# Designing a minibinder for a Geoalkalibacter RNA 2',3'-cyclic phosphodiesterase

The target is RNA 2',3'-cyclic phosphodiesterase from Geoalkalibacter.

Target sequence: MSLRSFIAVPLPLELQQRILALQRDLAGVLDAVRWVKAEQIHLTLRFFPALPEECLDPVRETMLSVGNFHAPFRVEIGGLDAFPNLARPRVFWLGLTPEEPLLRLQQDLDEKLKMIGLGSDERPFRPHLTLGRARETRKISPARLAGYQNRVGETWSVTEMRCYQSRLTPAGAVHTCLFRAALGNAGSS

Starting minibinder: SLFDGEDTEEEREEGQDLFFAVMLEAGDMDQEELEELPGGLTPPDAFAQLRGMNREEAEAFIEANAEFFEALVKAFSLTESEFRLLMNYLARS

Computed backbone of the complex, before any changes:
């Protein structure tokens, strides 16, 4: 038996509230967007379409090991952007800076997951926070979004990773936290 | 042909960003939506296979799984141009 699951850095409540306000502002200038629930916005480190249940304990142990070797760090949220681009957006997102600590964390996680037989993610790791998805492929005037590209976001401390099971329901995605791993200082052990 | 000529740097970048967007969208699909795609394939599995293929192999794979790729185009509302950019990014990477 397998689970649809992912490993992510969660956002603190205050940041979720700020992103909800941004999504509401954007809904005033964008239509036909399926917004991610602000309380479910996260920074994905690894996605598992179908994680075998027997791998849950090995994944938990791996996350604890990785977390122990990475000190907490701060990130800042950038302005609005989109994949593939803002002229033909499919996914609206916010970038994160600095990327280097996130890249280090993800790379260590990916390598150790590979060592326990779970392979690597097939796509490059691109730190971002997904805000919502366009329901239809429609060209959008860049001028309507200009004020949102310069928003300098909040900062927060990245202090933990969590593993979630993800289930989609008619009312939206439901994420259940399976376990968590704090970031720490390897020198303390 | 899907794989005629060389893509420009801008086209390769758009293909990469499109791949990333489609993978994010696939991650939002529930298990039942993914299982409704023909042939027992999912977008992540199909894309993983394509990345291991040259252009001739990729063309044969897409033709052999035409129903799946037609369903994929419909599910993600891909234009012909978007599908071409995506396939060219995958087979060349």
């Amino acid at each position: 038996m397998s689970l649809r699951s992912f490993i992510a850095v969660p956002l603190p409540l205050e940041l979720q509230q700020r992103i909800l306000a941004l999504q509401r502002d954007l809904a005033g200038v964008l239509d036909a967007v399926r917004w991610v629930k602000a309380e479910q916005i996260h920074l994905t480190l690894r996605f598992f379409p179908a994680l075998p249940e027997e791998c849950l304990d090995p994944v938990r142990e791996t996350m604890l090991s990785v977390g122990n070797f990475h000190a907490p760090f701060r990130v800042e949220i950038g302005g609005l952007d989109a994949f593939p681009n803002l002229a033909r957006p499919r996914v609206f997102w916010l970038g994160l800076t600095p990327e280097e600590p996130l890249l280090r964390l993800q790379q260590d996680l990916d390598e150790k997951l590979k060592m326990i037989g779970l392979g690597s993610d097939e796509r490059p790791f691109r730190p971002h926070l997904t805000l919502g998805r366009a329901r239809e492929t429609r060209k959008i005037s860049p001028a309507r979004l200009a004020g949102y590209q310069n928003r300098v976001g909040e900062t927060w401390s990245v202090t933990e990773m969590r593993c979630y099971q993800s289930r989609l329901t008619p009312a939206g995605a439901v994420h259940t936290c399976l376990f968590r791993a704090a970031l720490g200082n390897a020198g303390s052990s | 042909s899907l794989f005629d000529g060389e893509d420009t740097e801008e086209e390769r970048e758009e293909g990469q960003d499109l791949f990333f967007a489609v993978m994010l969208e696939a991650g939002d699909m529930d298990q039942e939506e993914l299982e409704e795609l023909p042939g027992g394939l999912t977008p992540p599995d199909a894309f993983a296979q394509l990345r291991g293929m040259n252009r001739e192999e990729a063309e044969a794979f897409i033709e052999a799984n035409a129903e799946f790729f037609e369903a994929l185009v419909k599910a993600f509302s891909l234009t012909e141009s978007e599908f071409r950019l995506l396939m060219n990014y995958l087979a060349r990477s």

Every structure and every change in binding described here is a computer prediction, not a laboratory measurement.

## Helix 1 and its arginine neighbors

What does Q16E do to the starting design, our initial baseline? Predicted affinity holds steady. Binder Q16, in helix 1, only grazes target P124 and R126, and glutamate merely brushes R126 without forming a salt bridge. Binder L24 also loses its packing against target H128. The baseline stays.

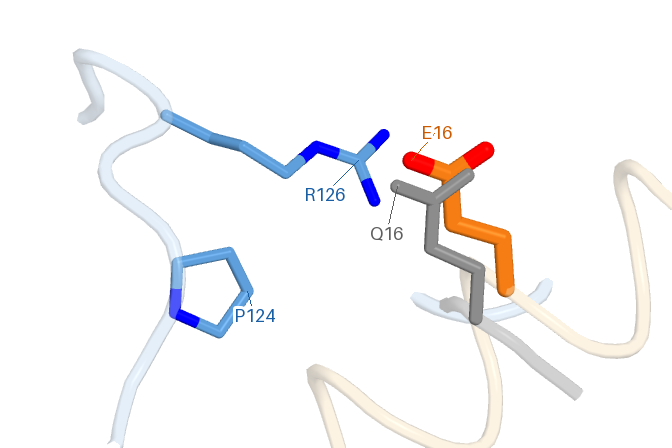
Q16E beside target P124 and R126, with the old side chain in gray, the new one in orange and target residues in blue. Here and below, any dashes link polar atoms that lie close in one sampled model; a bond that most other predictions lack is treated as absent in the text.

How about D28V, farther along the helix? This candidate is a far poorer predicted binder. Binder D28 lies against target R133 and forms a salt bridge with it, whereas with valine the model finds no reliable docking arrangement. Valine cannot pair with arginine and is a weak helix former, and either could contribute. D28 remains.

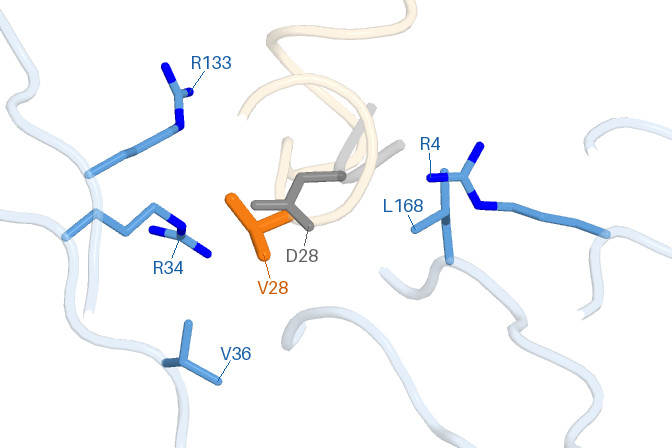
D28V with target R4, R34, V36, R133 and L168.

And if the swap is L18K? Predicted affinity decreases sharply. Binder L18 makes only glancing contact with target P84 and R90, yet the lysine candidate cannot be placed with confidence. Such light contacts hardly explain the loss, though a positive charge near R90 may be repelled. Leucine is retained.

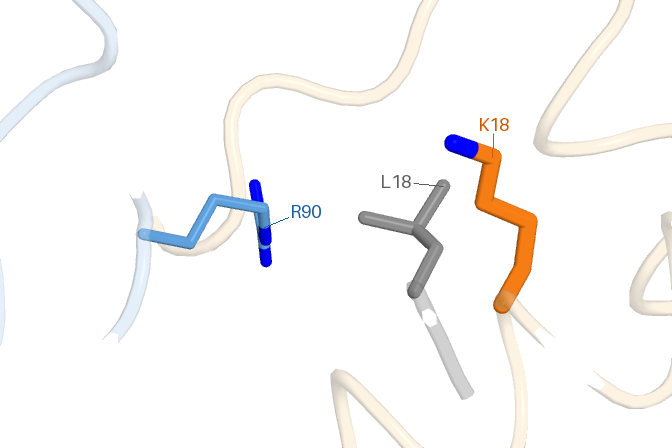
L18K next to target R90.

## Helix 3 and the middle of helix 1

What follows from P44Y, in helix 3? The swap is expected to enhance affinity. Binder P44 has no consistent contact with the target, while tyrosine reaches the target's loop residue P49. Aromatic rings pack well against proline, so this added surface plausibly accounts for the gain. The candidate becomes the baseline.

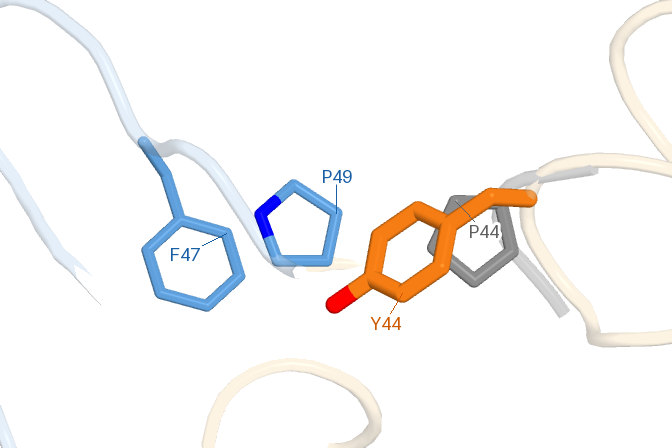
P44Y near target F47 and P49.

How does the new baseline respond to D17F together with M29Y? The pair underperforms badly in silico. Binder D17 rests on target P84 and pairs with R126, and M29, in a binder loop, skims target R4 and L168. With both rings installed, no dependable complex emerges. Lost charge pairing or added bulk could be responsible, but the swaps cannot be judged separately. Neither is kept.

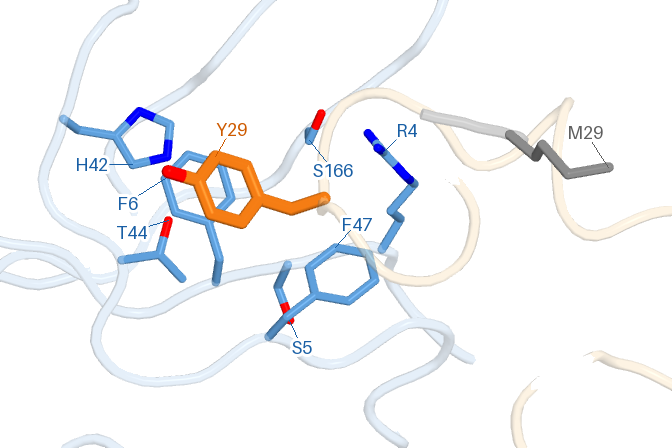
M29Y, with the variant laid onto the earlier design's pose, among target residues including R4, F6, H42 and F47.

Binder M23 lies against target R123, so what comes of M23E? The candidate is less likely to bind, by the model. Glutamate still leans on R123 but forms no salt bridge, and new contacts elsewhere, with target P124 and R90, do not compensate. Methionine may suit the hydrocarbon stem of this arginine better than an unpaired charge does. M23 stays.

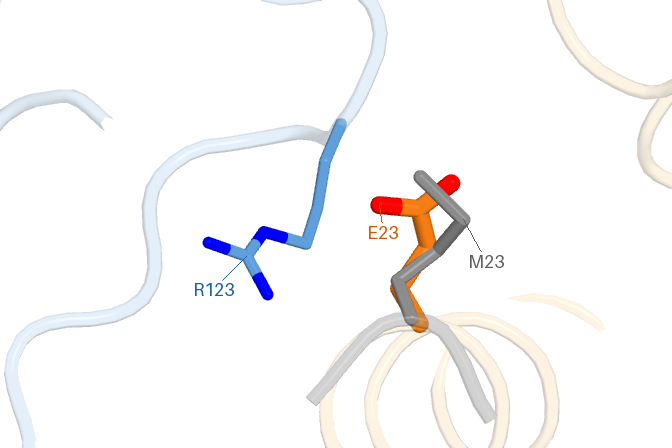
M23E beside target R123.

What about L24D combined with Y44R? Predicted affinity falls steeply. Binder L24 nestles against target F83, V91 and H128, and aspartate trades all of that for a salt bridge to R133. Meanwhile, arginine at binder position 44 hardly reaches target P49. A new ion pair apparently cannot repay the lost packing, although each swap's share is unknown. The baseline stands.

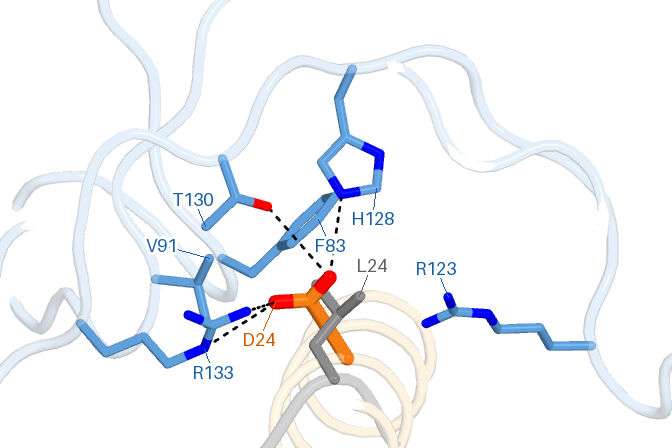
L24D among target F83, V91, R123, H128, T130 and R133.

Where does F20I take us? It gives a much better predicted binder. In the baseline, binder F20 lies on target R123, P124 and R126. Isoleucine keeps P124 and R126 but exchanges R123 for F83. Nearby, binder E14 gains a hydrogen bond to target N85, and binder Q16 and F19 settle against target P124 and E122, respectively, while binder D30 loses its packing on target L168. The smaller, still hydrophobic side chain probably lets the helix seat more snugly. This is the new baseline.

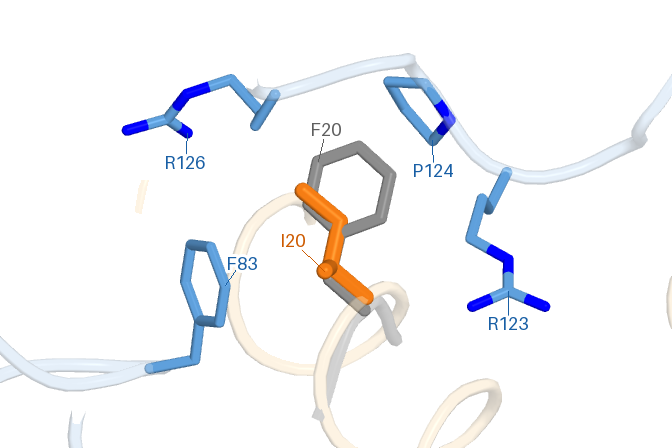
F20I with target F83, R123, P124 and R126.

## The flanks of helix 1, the loops and helix 6

What happens with D17E and L85F together? The pair is expected to reduce affinity considerably. Glutamate at binder position 17 preserves the contact with target P84 and the salt bridge to R126, but loses F83. In helix 6, binder L85 grazes target R88, while phenylalanine finds no stable partner. The binder shifts, and its E14 loses the hydrogen bond to target N85. Either swap might cause that movement, and both are dropped.

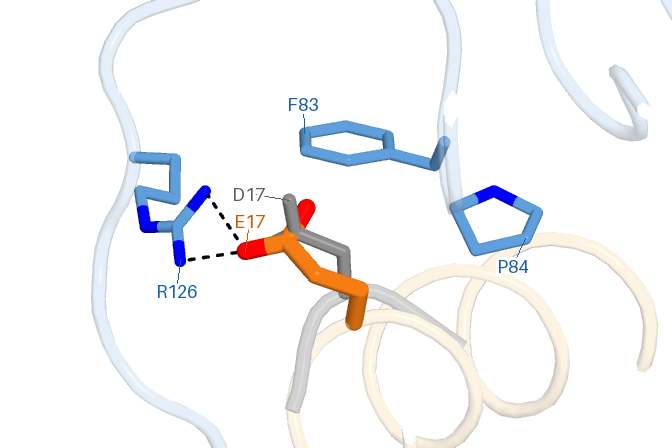
D17E beside target F83, P84 and R126.

How do G27F and L78D fare as a pair? The candidate is far less likely to bind, by the model. Binder G27 hydrogen-bonds through its backbone to target R4, and L78, in a binder loop, just brushes target R90. After the swaps, the model cannot settle on a binding position. The ring might crowd the interface, or aspartate might disturb the binder's fold. The baseline is unchanged.

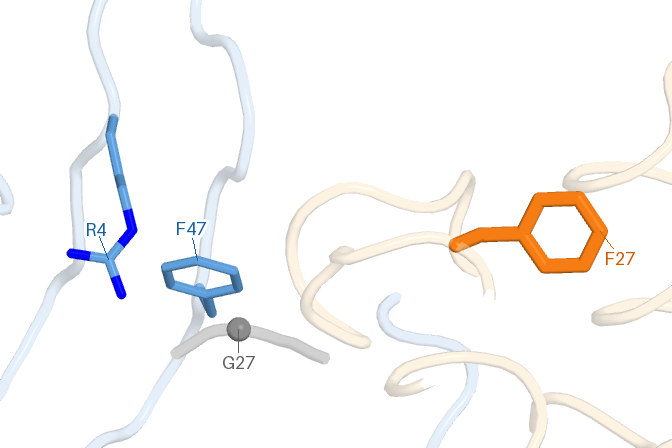
G27F near target R4 and F47, with the variant laid onto the earlier design's pose.

And G27D paired with D30T? This combination outperforms the baseline in silico. Binder D27 keeps the backbone bond to target R4, adds packing against F47 and forms a salt bridge with R123. Binder T30, like the aspartate it replaces, only skims target L168. Elsewhere, binder L24 gains a backbone hydrogen bond to target R133, and binder A48 and R51 engage target E122. The contacts suggest a role for D27, but neither swap is tested alone. Both enter the baseline.

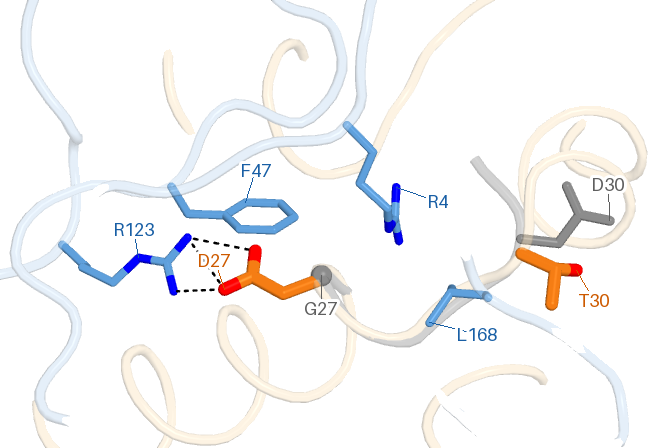
G27D and D30T with target R4, F47, R123 and L168.

What is the effect of M29S with E82P? Predicted affinity drops a long way. Binder M29 has only a faint contact with target L168, while binder E82 forms a salt bridge with target R90. The candidate yields no trustworthy complex. Proline removes that charge and may distort helix 6, though the loss of methionine could also matter. Neither swap is carried forward.

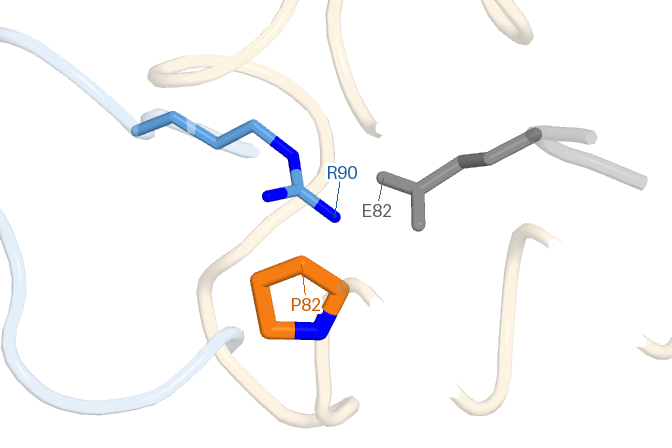
E82P beside target R90, with the variant laid onto the earlier design's pose.

## Around the target's R126, R90 and R133

What does Q16E do on the present baseline? Predicted affinity is again about level. Binder Q16 now rests on target P124, and glutamate keeps that contact while adding a salt bridge to R126. Binder D17 already pairs with this arginine, which may leave little for another acid to contribute. Q16 stays.

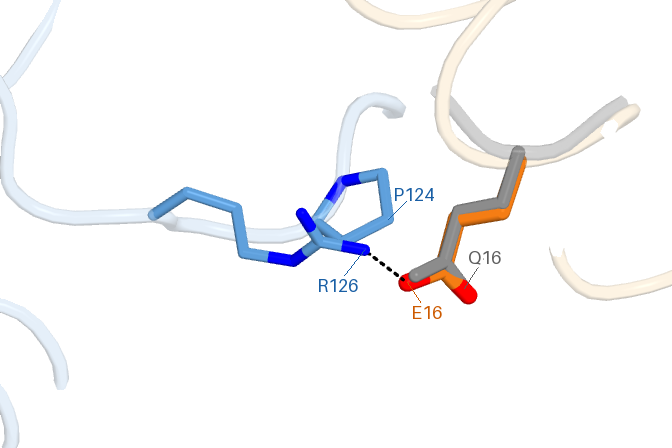
Q16E with target P124 and R126.

What about S77Q, in a binder loop? It performs on a par with the baseline in silico. Serine makes a backbone hydrogen bond to target R90. Glutamine preserves it and also packs against and hydrogen-bonds with target T137, while binder E82 gains a salt bridge to target R88. These polar contacts may only replace similar ones with water. Serine is kept.

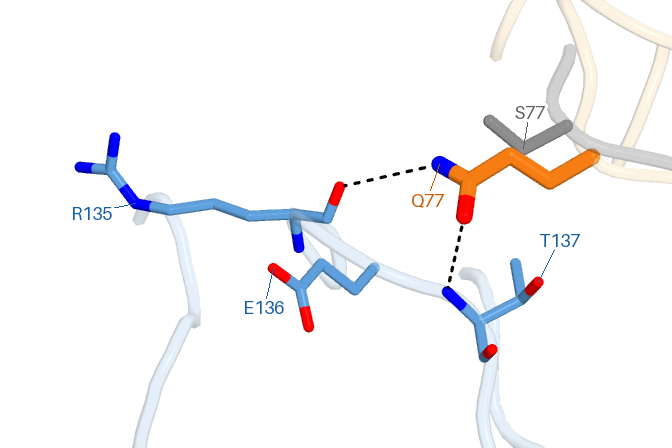
S77Q near target R135, E136 and T137.

How does shortening an acid with E25D play out? The candidate is about as likely to bind, by the model. Binder E25 pairs with target R90, whereas aspartate pairs with R133, and binder D28 loses its packing on that arginine. One salt bridge seems to substitute for the other, and the baseline holds.

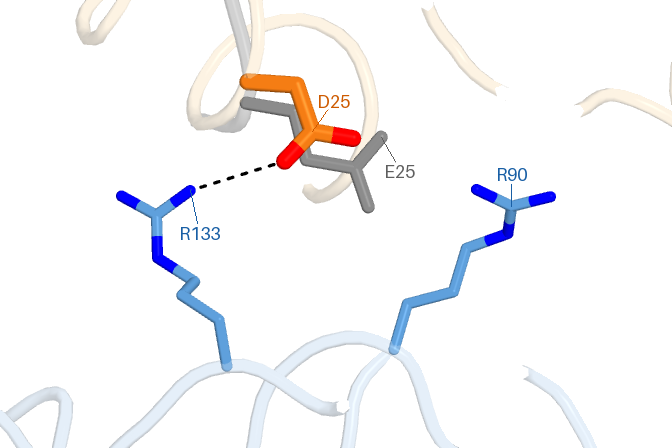
E25D with target R90 and R133.

What do L24V and D27S bring together? They make a poorer predicted binder. Valine at binder position 24 still meets target V91, but loses F83 and the backbone bond to R133. Serine at position 27 retains target R4 and F47 but gives up the salt bridge to R123. Either loss could explain the decline, and both swaps are set aside.

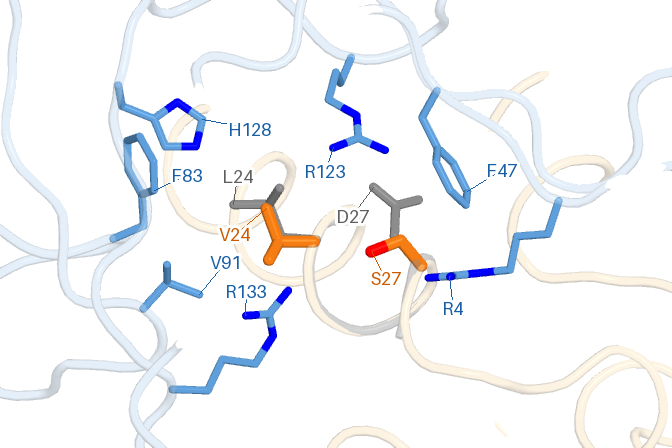
L24V and D27S among target residues including F47, F83, V91, R123 and R133.

And what of D17Y? It is expected to leave affinity roughly unchanged. Like aspartate, tyrosine at this binder position lies against target F83 and P84, but it replaces the salt bridge to R126 with packing and a hydrogen bond. A negative charge therefore seems dispensable here, and a ring can fit, so bulk at position 17 alone is unlikely to explain the earlier result for D17F with M29Y. D17 remains.

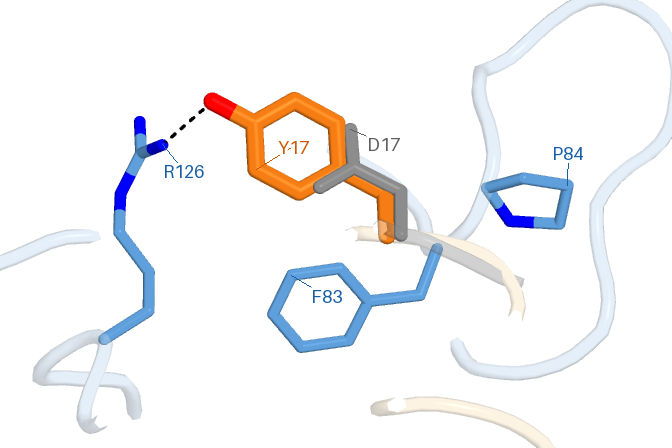
D17Y with target F83, P84 and R126.

## The whole interface

The best design carries F20I, G27D, D30T and P44Y. It is a far better predicted binder than the starting design, and its interface is modelled with confidence.

Final sequence: SLFDGEDTEEEREEGQDLFIAVMLEADDMTQEELEELPGGLTPYDAFAQLRGMNREEAEAFIEANAEFFEALVKAFSLTESEFRLLMNYLARS

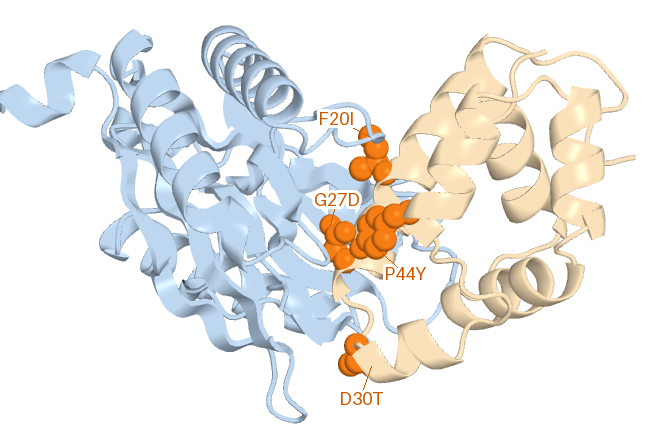
The final complex, with the target in pale blue, the binder in pale orange and side chains that differ from the start as orange spheres.

What does this target want from a binder? The predictions favor a helix that lays hydrophobic side chains on a patch bordered by arginines. Binder I20, A21 and L24 cover target F83, with L24 also reaching V91, and isoleucine is strongly preferred to phenylalanine at position 20. Binder M23 lies along target R123, L18 against P84 and R90, and Y44 adds an aromatic contact with target P49.

Around this core, the favored design pairs binder acids with target arginines: D28 with R133, D27 with R123, E25 and E82 with R90, and D17 with R126. Position 17 also tolerates tyrosine, and position 25 aspartate, while extra polar contacts from positions 16 and 77 bring no predicted benefit.

The model argues against valine at binder position 28, lysine at 18 and glutamate at 23. Evidence from paired swaps is less certain, but cautions against shrinking or charging L24, putting a ring at 27 or placing proline at 82. Above all, the predictions favor keeping the hydrophobic packing intact over trading it for another charge.